# Side-chain variation in a nanobody designed against a RidA family protein

Target, a RidA family protein from Sphingomonadales: MAALVGALGLSAGAWAGPVEYYPTGAPPSARPFSEAVRVDDILYLSGEIGTTESGALASGGLPGEARQVMENIGAKLRKRGLGFDDVFKCTVMLADITRWAEFNAVYINYFKPGRLPARSAFGANGLALGAAVELECSAKFPD

Starting nanobody: QVQLQESGGGLVQPGGSLRLSCAASGTIIKDTIMGWYRQAPGKERELVASIGTNGNTFYAESVEGRFTISRDNVKNTLYLQMNSLKPEDTAMYYCRDLIRGSWGQGTQVTVSS

Folding the sequences together gives this model.
């Protein structure tokens, strides 16, 4: 009699899913990038500048734009069931690196002291729409 | 209109302490990002400390461990406790609402050796 060999050892929910691309909602000819991409349990957000719902940069200079950048990132995280506590890496691009401290004064308000992301910050020759700051962050989905 | 009034500056010897105050009206300081800036002669204003809506603080490296920003939300007043003062801390100190961009008139701190 041939022994029946059942499939054993499969864990429900234990395999890596495909790469998921979350669209901006604009046609690719206008915005040739995703809003975010998920690879396994990591969410990679596209860089954000401080645009409001109207598409214009927020007023108030670097502090005002920085606040809007953080709000825009927060909204993108919430779409995926995440928050700033899930962010582990950010890259800061500043039009004027000498104003790094003013960016930090806004940025730090979105994180708990023990949960600051890994970070790089640098000056750039220019940013889209003449923005003062652009921020790119990545987050981890909880297990 | 936002109005910010600094006080508590003065002349102090190196190693001394001062406490600056900033009385605010026309803004609720717990609902915004408040900061202390300083401007030494011939220099641009620089942020030295800030406190945000969730109470998180930021300090410039040059003052970390010596200065403490705090606020009294009942009195709507911002503070800067400055300890272990050095001659390089000599500057005009300004209170600011970073989001609205409003400035106080400043209070002079002079650390003379």
């Amino acid at each position: 009699m041939a022994a029946l060999v059942g499939a054993l050892g499969l864990s429900a929910g234990a395999w890596a899913g495909p790469v998921e691309y979350y669209p901006t909602g604009a046609p690719p000819s206008a915005r040739p990038f995703s809003e975010a991409v998920r690879v396994d349990d990591i969410l990679y957000l596209s860089g954000e500048i401080g645009t409001t719902e109207s598409g214009a940069l927020a007023s108030g200079g670097l502090p005002g734009e920085a606040r809007q950048v953080m709000e825009n990132i927060g909204a993108k995280l919430r779409k995926r069931g995440l928050g700033f506590d899930d962010v582990f890496k950010c890259t800061v691009m500043l039009a004027d690196i000498t104003r790094w401290a003013e960016f930090n004064a806004v940025y730090i308000n979105y994180f708990k002291p023990g949960r600051l992301p890994a970070r790089s910050a640098f000056g750039a020759n220019g940013l889209a729409l003449g923005a003062a700051v652009e921020l790119e962050c990545s987050a981890k989905f909880p297990d | 209109q936002v109005q910010l009034q600094e006080s508590g500056g003065g002349l102090v010897q190196p190693g001394g302490s001062l406490r600056l105050s900033c009385a605010a009206s026309g803004t609720i300081i717990k609902d915004t990002i408040m900061g202390w800036y300083r401007q030494a002669p011939g220099k641009e204003r620089e942020l030295v400390a800030s406190i945000g809506t969730n109470g998180n603080t930021f300090y410039a490296e040059s003052v970390e461990g010596r200065f403490t920003i705090s606020r009294d939300n009942v009195k709507n007043t911002l503070y800067l406790q400055m300890n272990s003062l050095k001659p390089e801390d000599t500057a005009m100190y300004y209170c600011r609402d970073l989001i609205r961009g409003s400035w106080g008139q400043g209070t002079q701190v002079t650390v003379s050796s």

The site comprises helical target residues Pro63, Gly64, Arg67, Ala101, Glu102, Asn104, Ala105, Val106, Ile108 and Asn109, with Ser59, Gly60, Arg99 and Phe111 in loops. Nanobody numbering is sequential rather than by an antibody scheme. All structures and effects on binding are computed, not measured. Every mutation is made in the nanobody, on the best design so far (the baseline).

## 1. Phe58Leu

Phe58, in CDR2, rests on target Ala101 and Asn104. Predicted binding improves after Phe58Leu, and this variant becomes the baseline. Leucine keeps Asn104 and exchanges Ala101 for Ile108, plausibly a better match for an aliphatic side chain. Meanwhile, nanobody Asn54 stops packing on target Asn109, Asn56 loses its hydrogen bond to the target's Phe111 backbone, and Arg96 approaches the like-charged target Arg99.

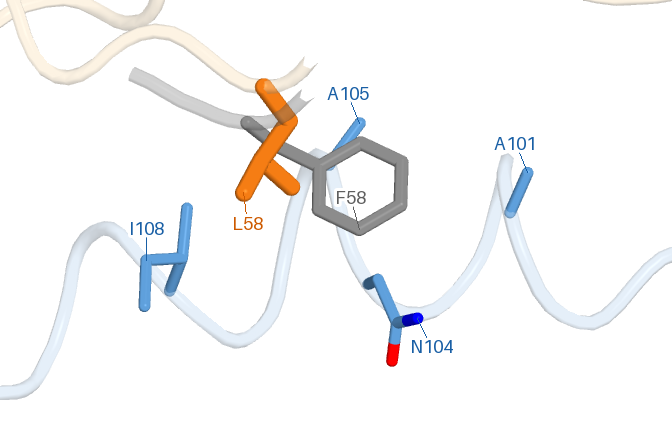
Phe58Leu beside target Ala101, Asn104 and Ile108, with the old side chain gray, the new one orange and target residues blue. In every panel, a dashed line is a polar contact in that particular model; the description keeps to bonds found in a majority of the models.

## 2. Ile33Leu/Leu98Tyr

Ile33, in CDR1, contacts target Ala105 and Val106, while Leu98, in CDR3, lies against target Pro63. The variant probably binds far worse, since the model cannot place it reliably. Either the altered branching or the bulkier ring could be responsible.

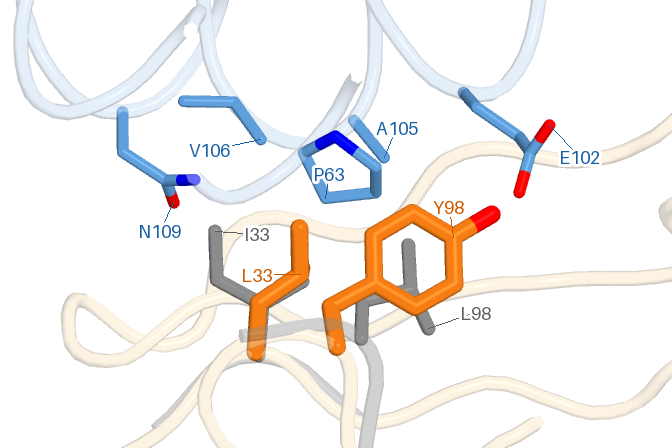
Ile33Leu/Leu98Tyr with target Pro63, Ala105 and Val106.

## 3. Ile99Pro

Ile99, in CDR3, leans on target Arg67. By the model's reckoning, Ile99Pro is a stronger binder, and it is carried forward. Proline retains Arg67, nanobody Arg96 gains a hydrogen bond to the target's Gly60 backbone, and Ile33 adds a contact with target Asn109. Proline restricts backbone rotation and may hold the loop in a suitable shape.

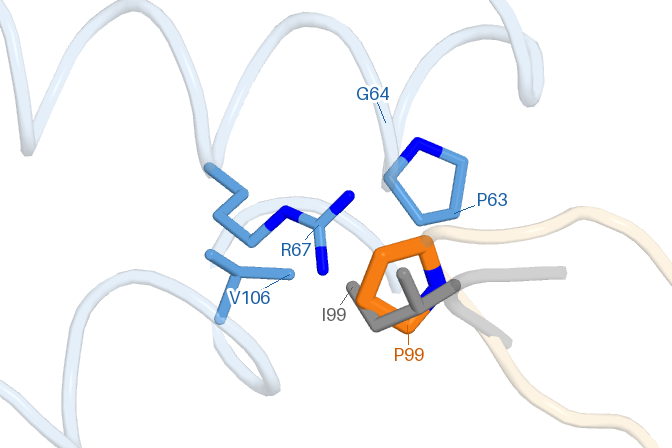
Ile99Pro with target Pro63, Gly64 and Arg67.

## 4. Leu58Thr

Leu58 sits against target Asn104 and Ile108. With Leu58Thr, the predicted association deteriorates sharply, and no dependable pose emerges. Threonine, shorter and more polar, probably cannot cover Ile108 as leucine does.

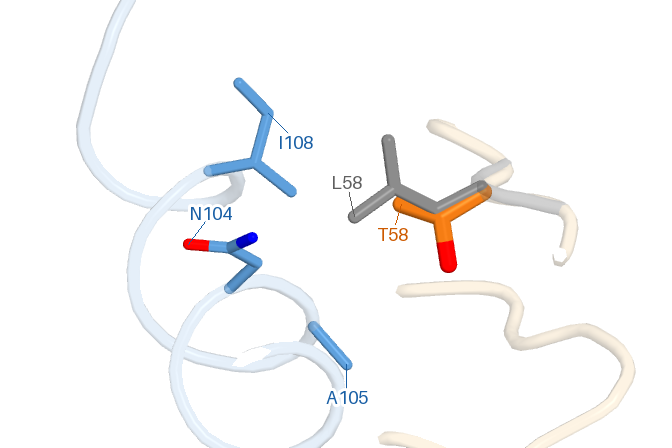
Leu58Thr with target Asn104, Ala105 and Ile108.

## 5. Ile33Ala/Asn56Tyr

Ile33 contacts target Val106 and Asn109, and Asn56, in CDR2, only grazes target Ile108, Asn109 and Phe111. In the modelled complex, the variant binds less favorably and is not kept. Tyrosine reaches target Ile108 and Pro113, but alanine merely brushes Ala105 and Asn109. Lost packing at position 33 may outweigh the new contacts, although the two effects are not separated.

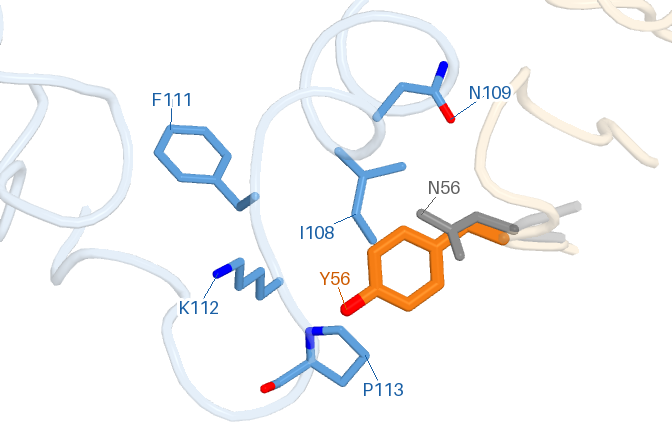
Asn56Tyr with target Ile108, Asn109 and Pro113.

## 6. Ser50Trp

Ser50, in CDR2, makes marginal contact with target Ala105. The Ser50Trp variant is predicted to associate much less readily, with no credible placement. The large indole ring probably lacks room against this helix.

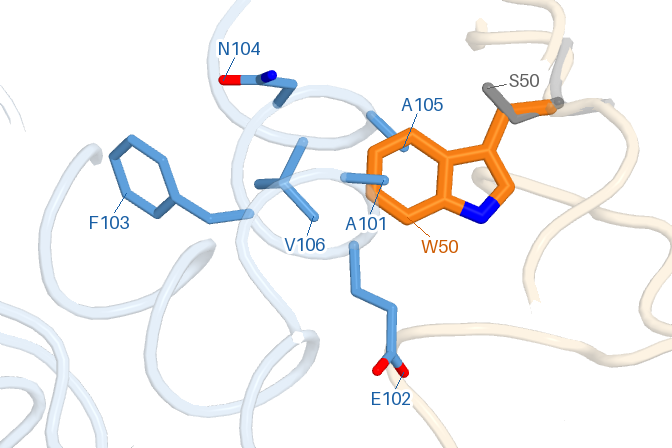
Ser50Trp with target Ala105 and its neighbors.

## 7. Pro99Tyr

Pro99 rests against target Arg67. Computed binding is greatly reduced after Pro99Tyr, and the pose becomes uncertain. Tyrosine can stack on arginine, but here it may be too bulky. Loss of proline's rigidity seems an incomplete explanation, since isoleucine supports a complex.

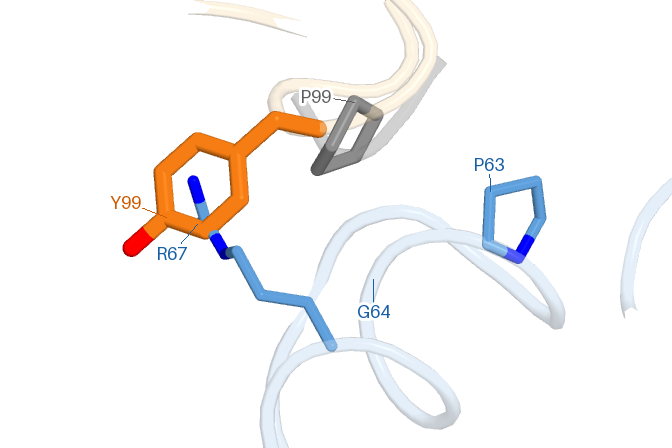
Pro99Tyr with target Pro63, Gly64 and Arg67.

## 8. Ile33Leu

Ile33 lies on target Val106 and Asn109. The model suggests that Ile33Leu binds worse, so the baseline stands. Leucine keeps Val106 but packs on Ala105 instead of Asn109. The two residues are isomers, so shape, rather than size, probably accounts for the difference.

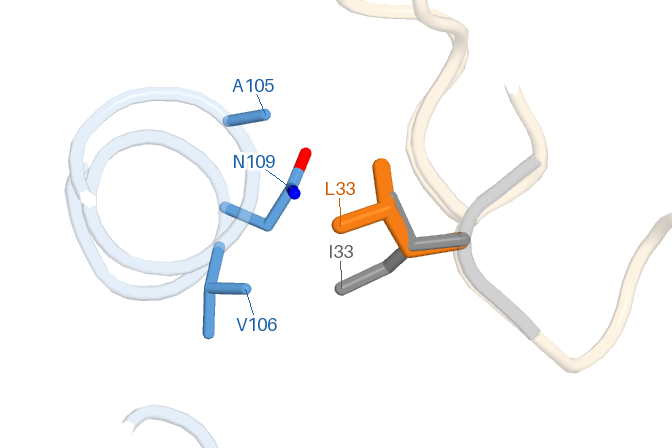
Ile33Leu with target Ala105, Val106 and Asn109.

## 9. Ser50Asn/Asn56Val

Ser50 skims target Ala105, and Asn56 is only loosely in touch with target Ile108, Asn109 and Phe111. The model rates this variant a stronger binder, and both mutations join the baseline. Asn50 now packs against Ala105, and Val56 against Ile108. Modest extra reach and a nonpolar partner for Ile108 may both help, but neither mutation can be credited alone.

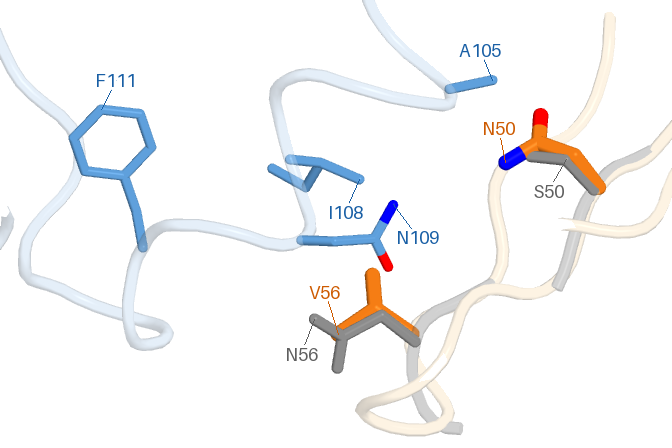
Ser50Asn/Asn56Val with target Ala105 and Ile108.

## 10. Arg96Leu

Arg96, in CDR3, forms a salt bridge with target Glu102, hydrogen-bonds to the Gly60 backbone and lies along Pro63, though it is also near the target's positive Arg99. With Arg96Leu, the modelled association weakens drastically, leaving no trustworthy pose. Leucine can make neither polar interaction, a loss that apparently exceeds any relief from charge repulsion.

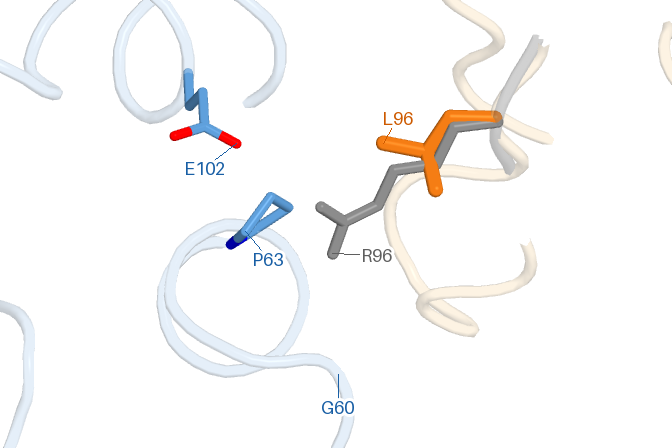
Arg96Leu with target Gly60, Pro63 and Glu102.

## 11. Ile33Leu

In the current baseline, Ile33 spans target Ala105, Val106 and Asn109. The Ile33Leu variant is computed to bind far less favorably and cannot be positioned with confidence. The penalty is larger than in variant 8, perhaps because Asn50, now also on Ala105, leaves leucine less room to adjust.

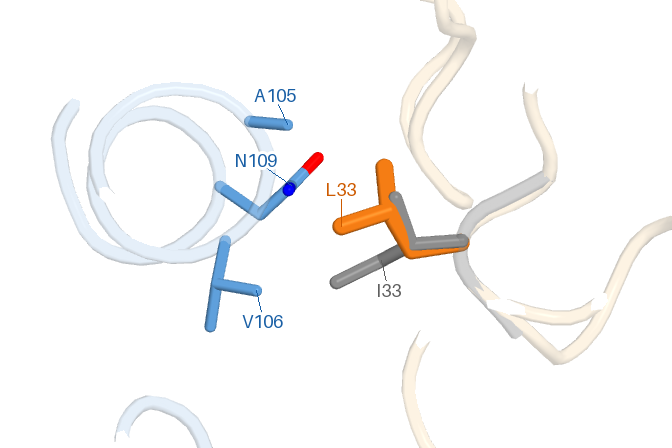
Ile33Leu with target Ala105, Val106 and Asn109.

## 12. Asn54Tyr

Asn54, in CDR2, lightly touches target Ile108, Asn109 and Phe111. The Asn54Tyr variant is expected to associate far less readily, and its placement is unresolved. Such sparse contacts do not explain the result, although asparagine may support the CDR2 turn.

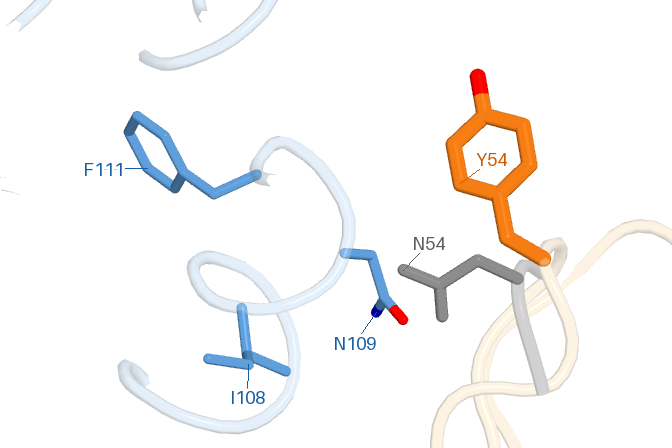
Asn54Tyr with target Ile108, Asn109 and Phe111.

## 13. Asn50Ser/Asn54Val

Asn50 sits on target Ala105, while Asn54 grazes target Ile108, Asn109 and Phe111. Predicted binding falls steeply after these mutations, with no reliable pose. Earlier baselines tolerate Ser50, which casts suspicion on Val54, but the smaller serine may contribute too.

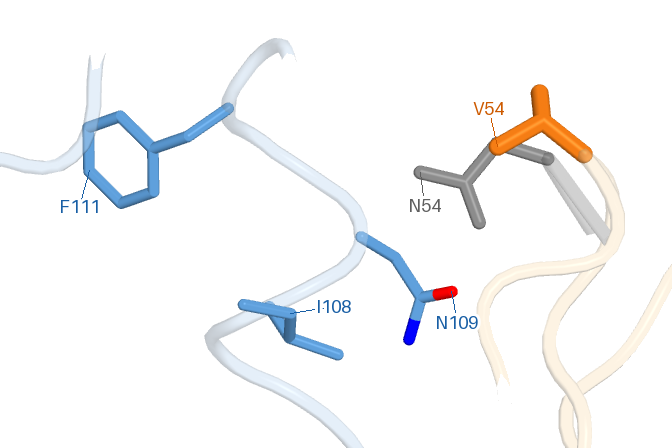
Asn54Val with target Ile108, Asn109 and Phe111.

## 14. Gly52Ser

Gly52, in CDR2, just meets target Asn109. The Gly52Ser variant probably binds much worse, as the model finds no convincing arrangement. Even a small side chain might crowd Asn109 or disfavor a backbone conformation open to glycine.

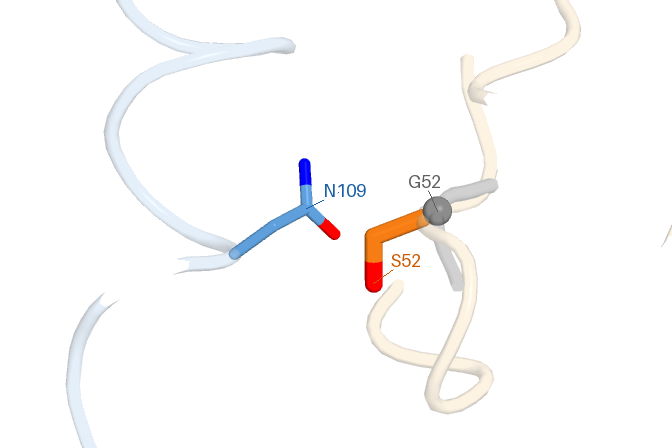
Gly52Ser with target Asn109.

## 15. Leu98Trp/Pro99Tyr

Leu98 and Pro99 contact target Pro63 and Arg67, respectively. The model judges this variant a far weaker binder and gives it no secure pose. Pro99Tyr alone has a similar effect in variant 7, so the contribution of tryptophan is unknown.

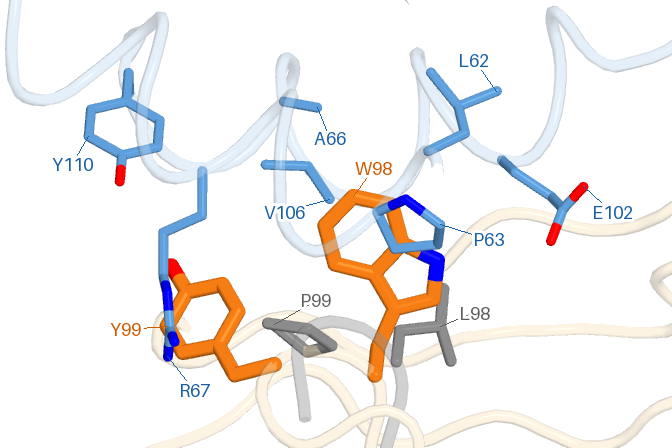
Leu98Trp/Pro99Tyr with target Pro63 and Arg67.

## The resulting design

The best design overall is variant 9, which carries Ser50Asn/Asn56Val/Phe58Leu/Ile99Pro. Its interface is modelled with confidence, and it is predicted to bind far better than the starting nanobody.

Final sequence: QVQLQESGGGLVQPGGSLRLSCAASGTIIKDTIMGWYRQAPGKERELVANIGTNGVTLYAESVEGRFTISRDNVKNTLYLQMNSLKPEDTAMYYCRDLPRGSWGQGTQVTVSS

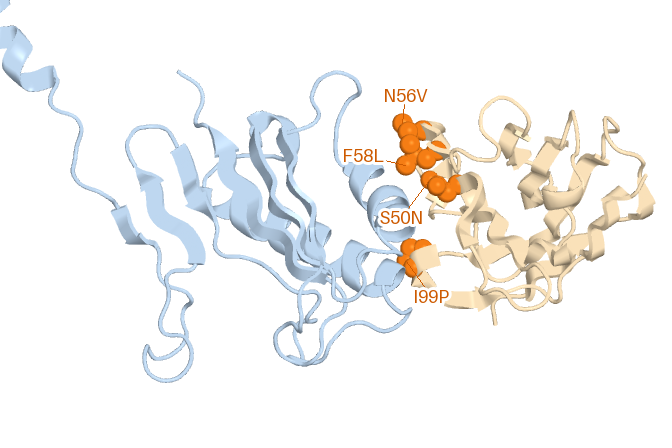
The final complex, with the target pale blue, the nanobody pale orange and the side chains that differ from the start as orange spheres.

## What the target favors

The predictions favor a polar anchor at target Glu102, where nanobody Arg96 forms a salt bridge while also bonding to the Gly60 backbone. Framework Tyr37 hydrogen-bonds to Glu102 and Leu47 covers Ala101 and Glu102, although neither nanobody position is varied.

Around this anchor, compact packing is preferred: Ile33 across target Ala105, Val106 and Asn109, Leu58 on Asn104 and Ile108, and Pro99 on Arg67, with Leu98 retained on Pro63. Asn50 and Val56, facing Ala105 and Ile108, are favored as a pair. Gly52 and Asn54 are best preserved despite their light contacts.

The predictions argue against replacing Arg96 or Ile33 with leucine, placing threonine at position 58, or introducing large aromatic side chains at positions 50, 54 and 99.